The difficulty of this site is that it asks for two kinds of chemistry at once. The target, 5-hydroxyisourate hydrolase from Vibrionaceae, offers a mostly β-strand surface where greasy side chains sit beside a basic one, an aromatic ring lies near a loop, and strand backbone is open to hydrogen bonding. A binder must bury hydrophobic surface, pair charge and satisfy backbone, all in one small footprint.

Target sequence: MKLTAALLTLTTVVSTSALADISVHVLDTNKGMPGRNIEVSLYENVGDNWKLIDKQTTDENGRVKKFDFGESLNYRVVFDVKQFFSSQNVDAFYEQIPVDFKIKNKNEHYHIPLLLSPYAYSTYRGN

Starting binder, 64 residues: MPIFNFDGMRITDVVPLKADKNGILFRVKTLVVKKGKKPEYKYYDFYTDELDDFIDEYERRMFQ

Structure prediction before any mutation:
């Protein structure tokens, strides 16, 4: 029996690394409800240009659970909130809300909550 | 996170109060409505880590 069996055990442990991705969450703070069916676009910055790399829609919990990283460290998520408010006959100030952020590396999970109301919002790095 | 009673609770606003070395302090404004009782406004102040946990639990109970 070789010591290589112990090495395979270590390789298996390494494969359980934490998720490395981007997620978003929208709470409609006026209604106290998830922000459902909001289109969210993920861009990365490449050579001072924004390149669209993914587009998803928030689920019934107001979430996009996973966007994969692109090649860069500079990202933009854009929440397209125009139809969200107009479909509810809510007068709102915002049509799109971009959130630009920088990641340290692609070994971490980055969560971007949006606390959304018609005339104000807050965002922060969640976890 | 402390155990909160979410029964009948509806978030009506979440506003930033201040920013300091501990991060951003948010106020969660709620309305609590239960059968046979007067509606009550209750406010909770959280920094972002605790805010995430509170909102996650609030939403989780919404689907129960």

On the target, L27, M33, P34 and L115 are the greasy part, R63 and H25 the basic and polar part, and Y124 the ring, close to G126 and N127. The starting binder meets them with a strand (R10 to V14), a second strand carrying F26, and a helix running from T48 to F63. The strand pairs with the backbone of the target's T29 and G32, while the helix crosses Y124, L27 and R63.

Every structure here is modelled, and every effect on binding comes from a computed interface score, not from an experiment.

Each mutant below is compared with the working design, the best binder so far.

### Mutant 1: D56→N, E59→R

Within the binder, the D56→N and E59→R changes together strongly decrease its predicted affinity for the target. Both residues sit on the helix. In the working design, D56 forms a salt bridge with the target's R63, and E59 bonds to H25 and also pairs with R63. With N56 and R59, the model no longer places the binder with confidence, so no new contacts can be read. A likely reason is that R59 brings a second positive charge up to R63. The working design is unchanged.

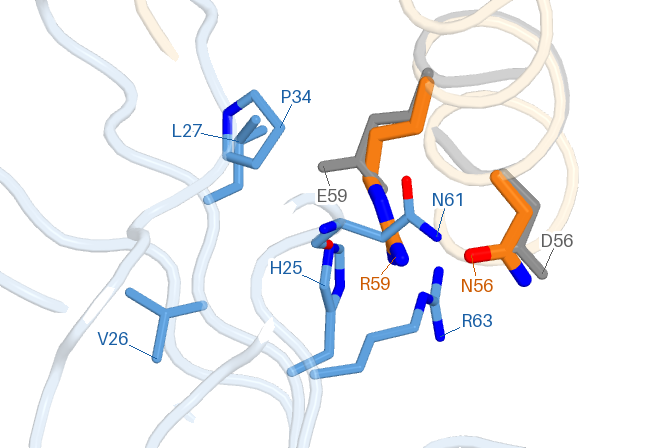
D56→N and E59→R laid onto the earlier design's pose, near the target's H25, P34, N61 and R63; the old side chains are gray, the new ones orange and the target's residues blue. Throughout, dashed lines are the polar contacts of just the one model drawn; the description keeps to bonds found in a majority of the models.

### Mutant 2: V14→I, E59→I

Here's my read on V14→I with E59→I: probably a gain in affinity, and a plain one in the prediction. On the first strand, I14 still packs against the target's T29 and L115, as V14 does. On the helix, I59 gives up E59's contacts with H25 and R63 and rests on N61 instead. D56 still pairs with R63, so the added hydrophobic surface may be worth more than a second acid there. The two substitutions aren't separated, and both carry forward.

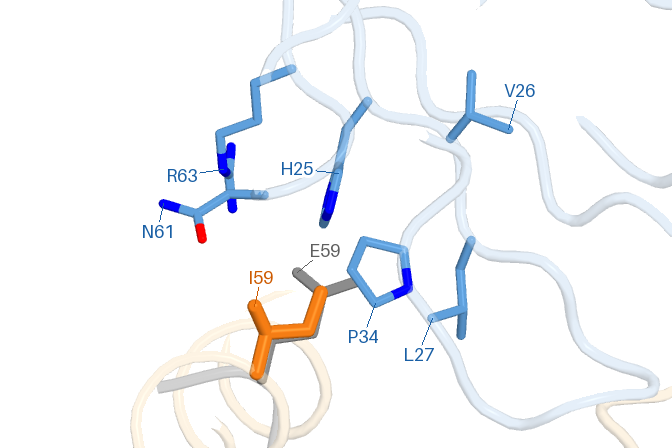
E59→I on the binder's helix, with the target's H25, L27, P34, N61 and R63.

### Mutant 3: L51→K, D53→N

Variant L51→K, D53→N: predicted affinity, large loss. L51 is on the helix, packed against the target's Y124, while D53 only grazes N127. After the substitutions, the modelled binder has no dependable position on the target. K51 probably matters here, since it puts a charged chain where a greasy one had been resting on the tyrosine, but D53→N came along with it. Neither substitution is kept.

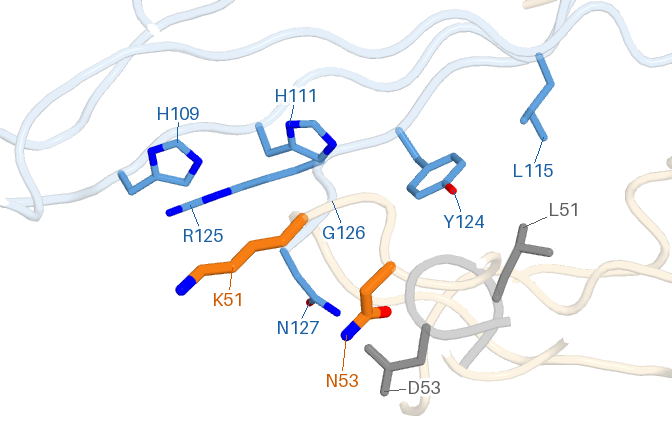
L51→K and D53→N laid onto the earlier design's pose, near the target's L115, Y124, G126 and N127.

### Mutant 4: I11→L, I55→V

Within the binder, the I11→L and I55→V changes strongly decrease its predicted affinity for the target. I11 is on the first strand, where its backbone bonds with the backbone of the target's G32. L11 keeps that bond and adds packing on L27 and T29. On the helix, V55 still packs on L27, as I55 does. Even I59 and F63 gain neighbors, L27 and R36. These contacts don't explain the drop; they look fuller, not poorer. The working design stands.

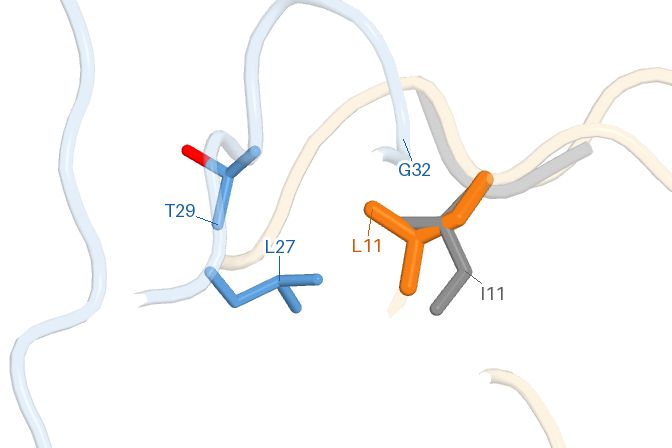
I11→L on the binder's first strand, with the target's L27, T29 and G32.

### Mutant 5: P16→F, D49→Q

Here's my read on P16→F with D49→Q: probably a loss in affinity, and a large one. P16, at the end of the first strand, just brushes the target's S122. D49, early in the helix, uses its backbone to bond with N127. The mutant has no reliable modelled pose. F16 is much bulkier than proline and may crowd a spot that had only light contact, though the pair can't be untangled. Both positions revert.

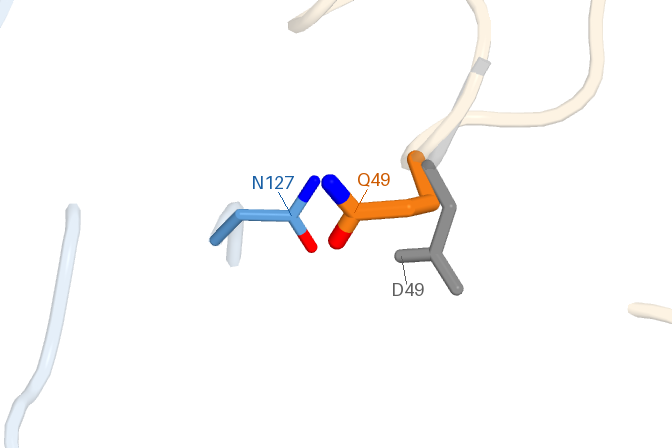
D49→Q laid onto the earlier design's pose, near the target's N127.

### Mutant 6: D13→F, L51→M, D56→K, M62→E

Variant D13→F, L51→M, D56→K, M62→E: predicted affinity, large loss. In the working design, D13 pairs backbone to backbone with the target's T29, L51 packs on Y124, D56 pairs with R63, and M62 covers M33 and P34. The model can't settle the mutant on the site. The plainest suspect is K56, which swaps attraction to R63 for repulsion, but with four substitutions at once the blame can't be assigned. None is retained.

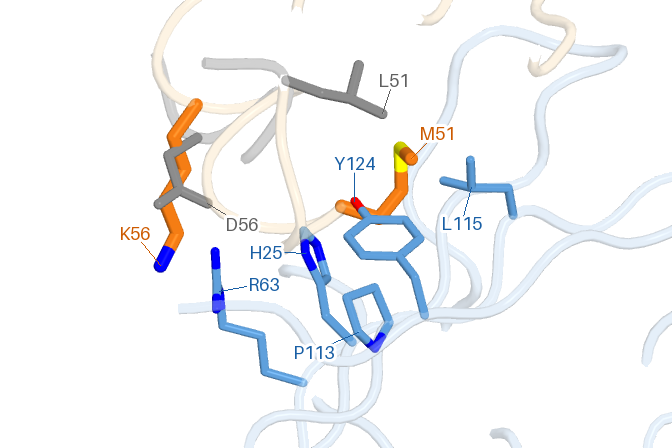
L51→M and D56→K laid onto the earlier design's pose, near the target's H25, R63, L115 and Y124.

### Mutant 7: F26→N, L51→W

Within the binder, the F26→N and L51→W changes strongly decrease its predicted affinity for the target. F26, on the second strand, lies against the target's L115, S122 and Y124, and L51 meets Y124 from the helix. The resulting pose isn't trustworthy enough to read. N26 is small and polar where an aromatic ring had been covering greasy surface, which probably hurts; what W51 contributes is unknown. The working design continues without them.

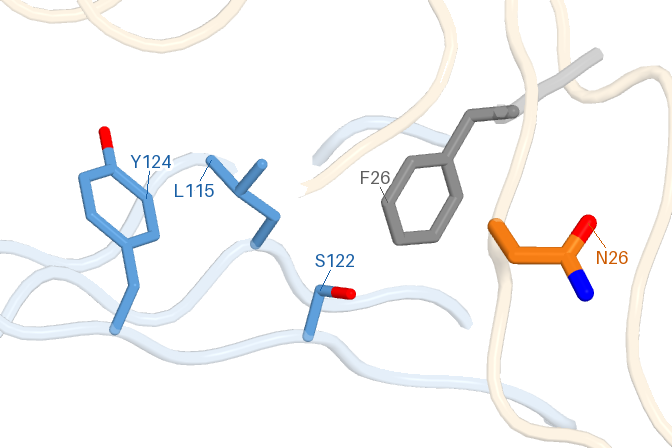
F26→N on the binder's second strand, with the target's L115, S122 and Y124.

### Mutant 8: D53→W, F63→M

Here's my read on D53→W with F63→M: probably no real difference. W53 has no lasting contact with the target, where D53 had only grazed N127. At the end of the helix, F63 packs on the target's E60, while M63 makes only light contact with R36, E60 and N61. Elsewhere, D52 gains a hydrogen bond to N127 and M62 loses its packing on P34. Small gains and losses may roughly cancel. With no predicted advantage, the substitutions aren't carried forward.

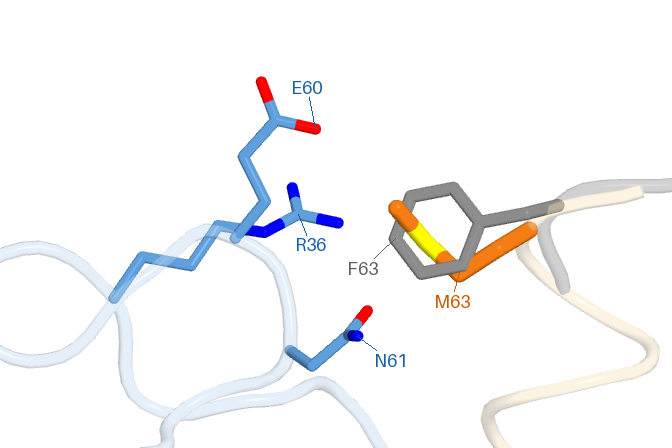
F63→M at the end of the binder's helix, with the target's R36, E60 and N61.

### Mutant 9: I14→V, D52→Q, D53→S, I59→F

Variant I14→V, D52→Q, D53→S, I59→F: predicted affinity, large loss. D52 is a busy helix residue: it bonds to the target's Y124, and its side chain also bonds to the backbone of N127. I14 packs on T29 and L115, I59 on N61, and D53 only skims N127. The mutant's position on the target is uncertain. Q52 is longer and uncharged, so it may not replace D52, but three other substitutions share the result. All four are dropped.

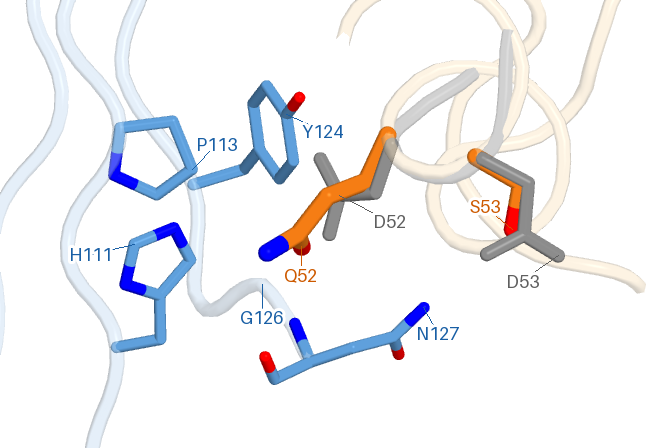
D52→Q and D53→S laid onto the earlier design's pose, near the target's P113, Y124, G126 and N127.

### Mutant 10: F26→Q, Y58→F

Within the binder, the F26→Q and Y58→F changes strongly decrease its predicted affinity for the target. F26 covers the target's L115, S122 and Y124. Y58, on the helix, packs on G32, and its side chain bonds to that residue's backbone. No convincing pose remains. F58 keeps the ring but lacks the hydroxyl, so that hydrogen bond can't form, which may be part of the cost alongside the loss of F26. The working design is untouched.

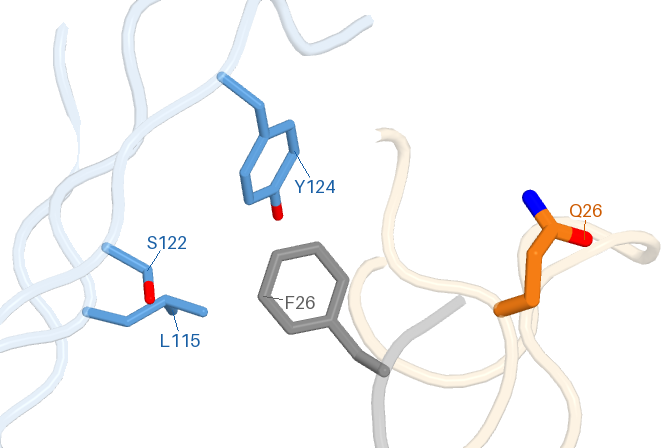
F26→Q laid onto the earlier design's pose, near the target's L115, S122 and Y124.

### Mutant 11: L51→H, F63→A

Here's my read on L51→H with F63→A: probably a loss in affinity, again a large one. L51 packs on the target's Y124 and F63 on E60, at opposite ends of the helix. The modelled complex loses its definition, so the new side chains' contacts can't be judged. H51 is more polar than leucine and probably a poorer partner for this greasy contact, though F63→A may contribute. Neither moves forward.

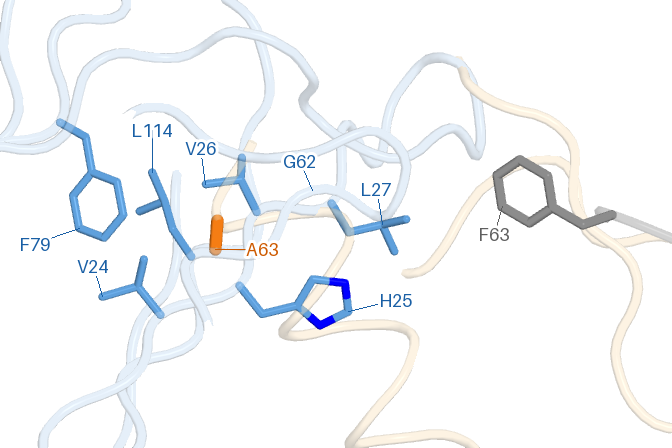
F63→A laid onto the earlier design's pose, near the target's H25, V26, L27 and L114.

### Mutant 12: P16→N, T48→S

Variant P16→N, T48→S: predicted affinity, plain gain. N16 brushes the target's S122 just as P16 does, and S48, at the start of the helix, still packs on Y124 as T48 does. The changes appear elsewhere: D52 now packs on G126, and F63 takes over M33 and P34 from M62. That is largely an exchange, so the contacts don't clearly explain the gain. Both substitutions join the working design.

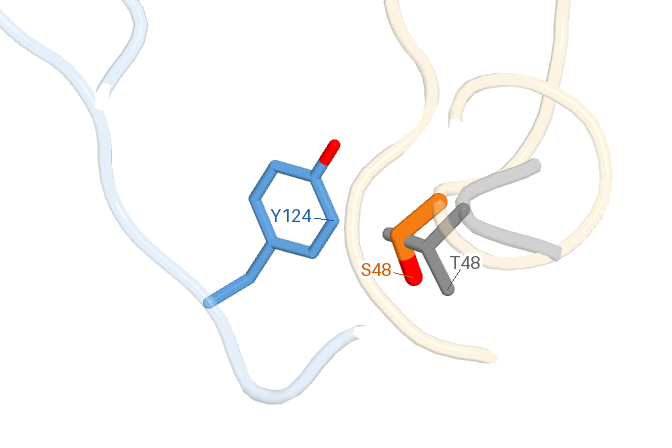
T48→S at the start of the binder's helix, with the target's Y124.

### Mutant 13: N5→D, D13→G, T30→Y, V33→T

Within the binder, the N5→D, D13→G, T30→Y and V33→T changes together increase its predicted affinity for the target, by a plain margin. Only position 13 is at the interface, and G13 keeps the backbone pairing with the target's T29, which needs no side chain. Positions 5, 30 and 33 have no steady contact with the target before or after. M62 regains packing on M33, but that alone hardly accounts for the result, and the four can't be ranked. All are carried forward.

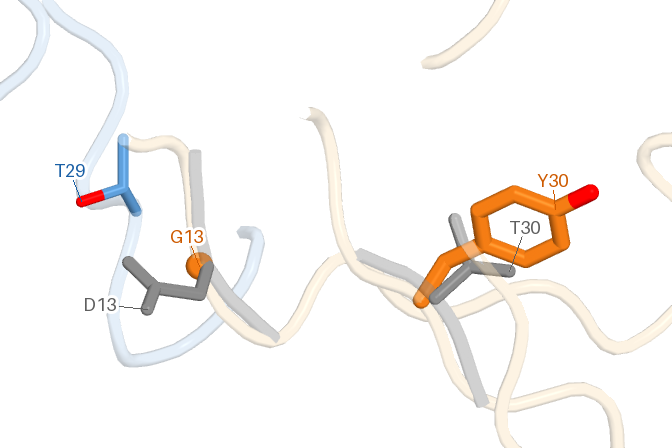
D13→G and T30→Y on the binder's strands, with the target's T29.

### Mutant 14: I14→V, I59→E

Here's my read on I14→V with I59→E, which restores the starting residue at both positions: probably a loss in affinity, plain rather than large. V14 still packs on the target's T29 but no longer on L115. I59 had been resting on P34 and N61; E59 instead bonds to H25 and pairs with R63. M62 also loses M33. Since D56 already serves R63, the regained polar contacts may not repay the lost packing. The working design keeps both isoleucines.

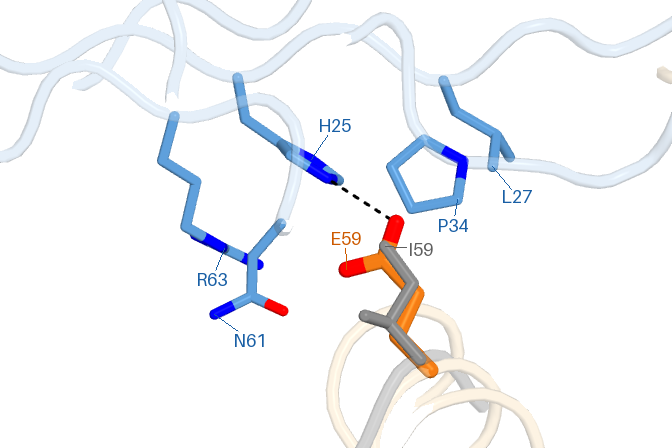
I59→E on the binder's helix, with the target's H25, L27, P34, N61 and R63.

### Mutant 15: I24→L, I59→W

Variant I24→L, I59→W: predicted affinity, large loss. I24, on the second strand, barely reaches the target's Y124, while I59 packs on P34 and N61. The model loses confidence in where the mutant sits. W59 is far larger than isoleucine and may not fit the space between helix and target, but I24→L can't be ruled out. Both are set aside.

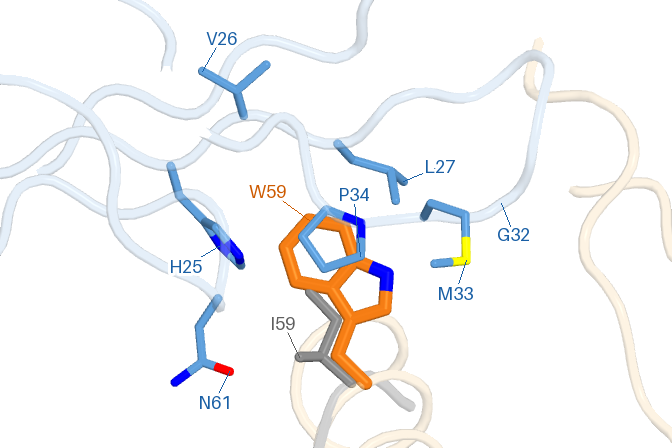
I59→W on the binder's helix, with the target's L27, M33, P34 and N61.

### Mutant 16: I55→V, I59→M

Within the binder, the I55→V and I59→M changes strongly decrease its predicted affinity for the target. V55 still packs on the target's L27. M59 trades N61 for H25 and L27 while holding on to P34. The visible cost is at D52, which loses its hydrogen bond to Y124. That may contribute, but it seems too little to explain so large a drop. The substitutions are not adopted.

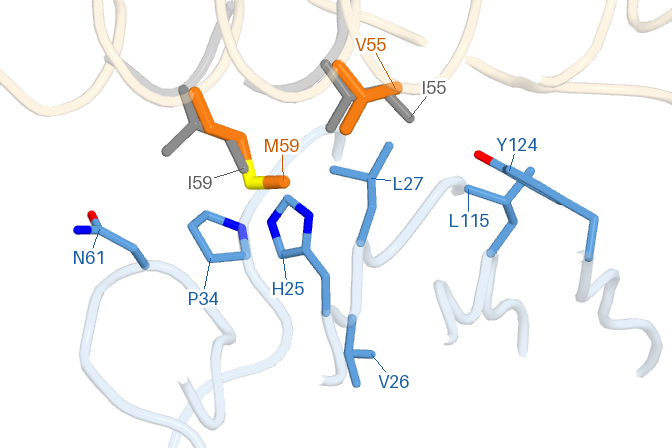
I55→V and I59→M on the binder's helix, with the target's H25, L27, P34, N61 and Y124.

### Mutant 17: R10→W, I14→M, D53→T, I59→L

Here's my read on R10→W, I14→M, D53→T and I59→L: probably a loss in affinity, and a large one. R10 packs on the target's G32, whereas the side chain of W10 bonds to the backbone of K31. M14 keeps T29 and L115. L59 keeps P34 but loses N61, and T53 has no steady contact. D52 also stops packing on N127, and M62 on M33. This thinner packing along the helix may be part of the cause. The working design remains.

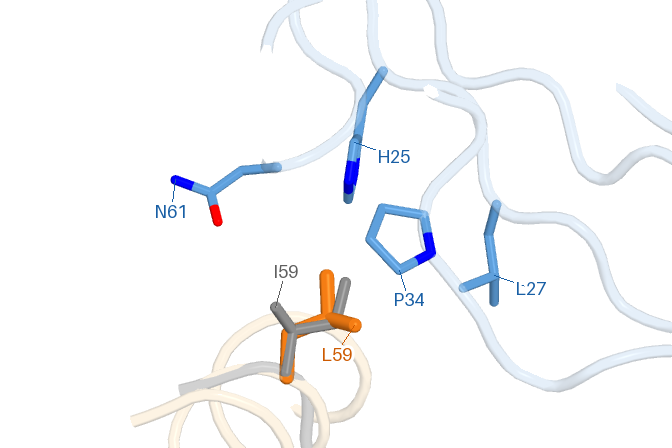
I59→L on the binder's helix, with the old binder laid onto the new pose, near the target's H25, L27, P34 and N61.

### Mutant 18: F26→L, I55→M

Variant F26→L, I55→M: predicted affinity, large loss. F26 packs on the target's L115, S122 and Y124, and I55 on L27. With both replaced, the binder's placement becomes unreliable. L26 is still greasy but has no aromatic ring, so it probably covers this patch less well; I55→M may add to the loss. Neither is kept.

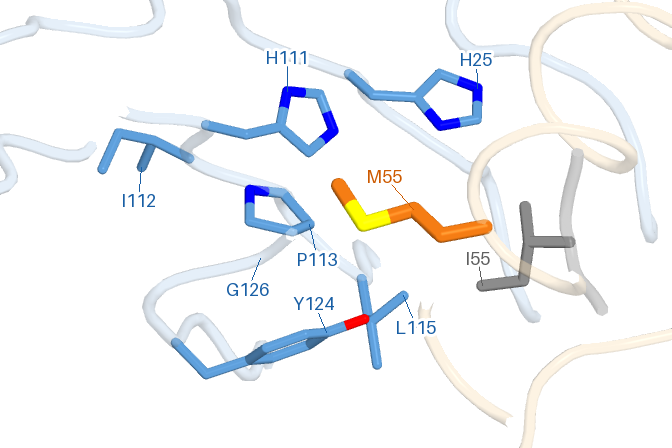
I55→M laid onto the earlier design's pose, near the target's H25, P113, L115 and Y124.

### Mutant 19: T12→N, I55→T

Within the binder, the T12→N and I55→T changes strongly decrease its predicted affinity for the target. T12, on the first strand, lightly touches the target's T29 and N30, while I55 packs on L27. The mutant has no firm modelled pose. T55 is smaller and more polar than isoleucine, a probable mismatch for L27, though T12→N isn't separated from it. The working design is left as it was.

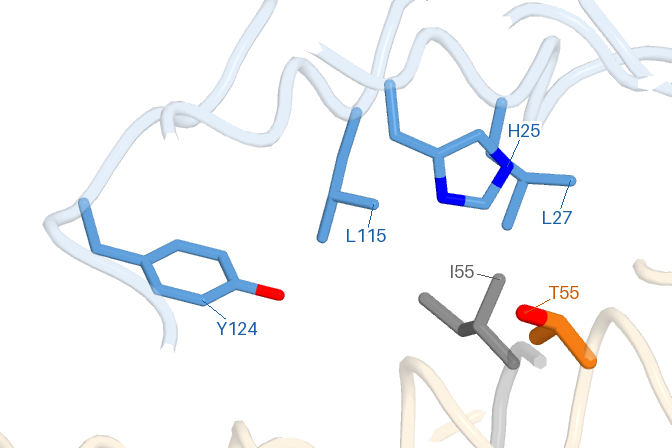
I55→T on the binder's helix, with the target's H25, L27, L115 and Y124.

### The design that emerges

The best design by prediction is mutant 13, with a large computed gain over the starting binder. It combines V14→I, E59→I, P16→N, T48→S, N5→D, D13→G, T30→Y and V33→T.

Final binder: MPIFDFDGMRITGIVNLKADKNGILFRVKYLVTKKGKKPEYKYYDFYSDELDDFIDEYIRRMFQ

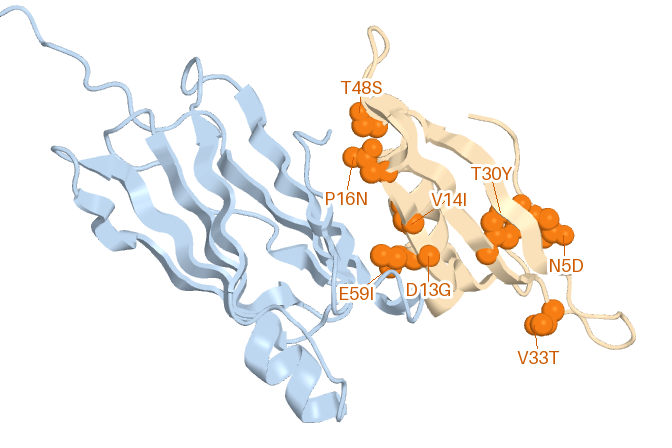
The whole final complex, with the target in pale blue, the binder in pale orange and the side chains that differ from the start as orange spheres.

### What this target wants from a binder

Around the target's Y124 and L115, the predictions favor an aromatic ring at 26 and leucine at 51. Asparagine, glutamine and leucine at 26 all appear in mutants with large losses, as do lysine, methionine, tryptophan and histidine at 51, though always with partner substitutions. Nearby, D52 bonds to Y124 and to the backbone of N127, and its one replacement, glutamine, also came in a losing group.

Over the target's L27, keep isoleucine at 55: valine, methionine and threonine all accompany large losses. Opposite R63, keep the acid at 56, and avoid bringing in positive charge. One acid there seems to be enough. At 59, isoleucine is favored over glutamate in both directions, each time alongside the same swap at 14. Larger or differently shaped greasy residues at 59 did poorly, but never alone.

Along the first strand, preserve the backbone pairing with T29 and G32. Glycine at 13 is compatible with it, and isoleucine at 14 suits T29 and L115. Tyrosine at 58 offers both a ring and a hydroxyl to G32, and methionine at 62 covers M33 and P34.

Finally, don't judge a mutant by its contacts alone. Some keep or even gain contacts and still fall far in the prediction, while substitutions away from the interface can accompany a gain. Testing the grouped substitutions one at a time would show which of these lessons hold.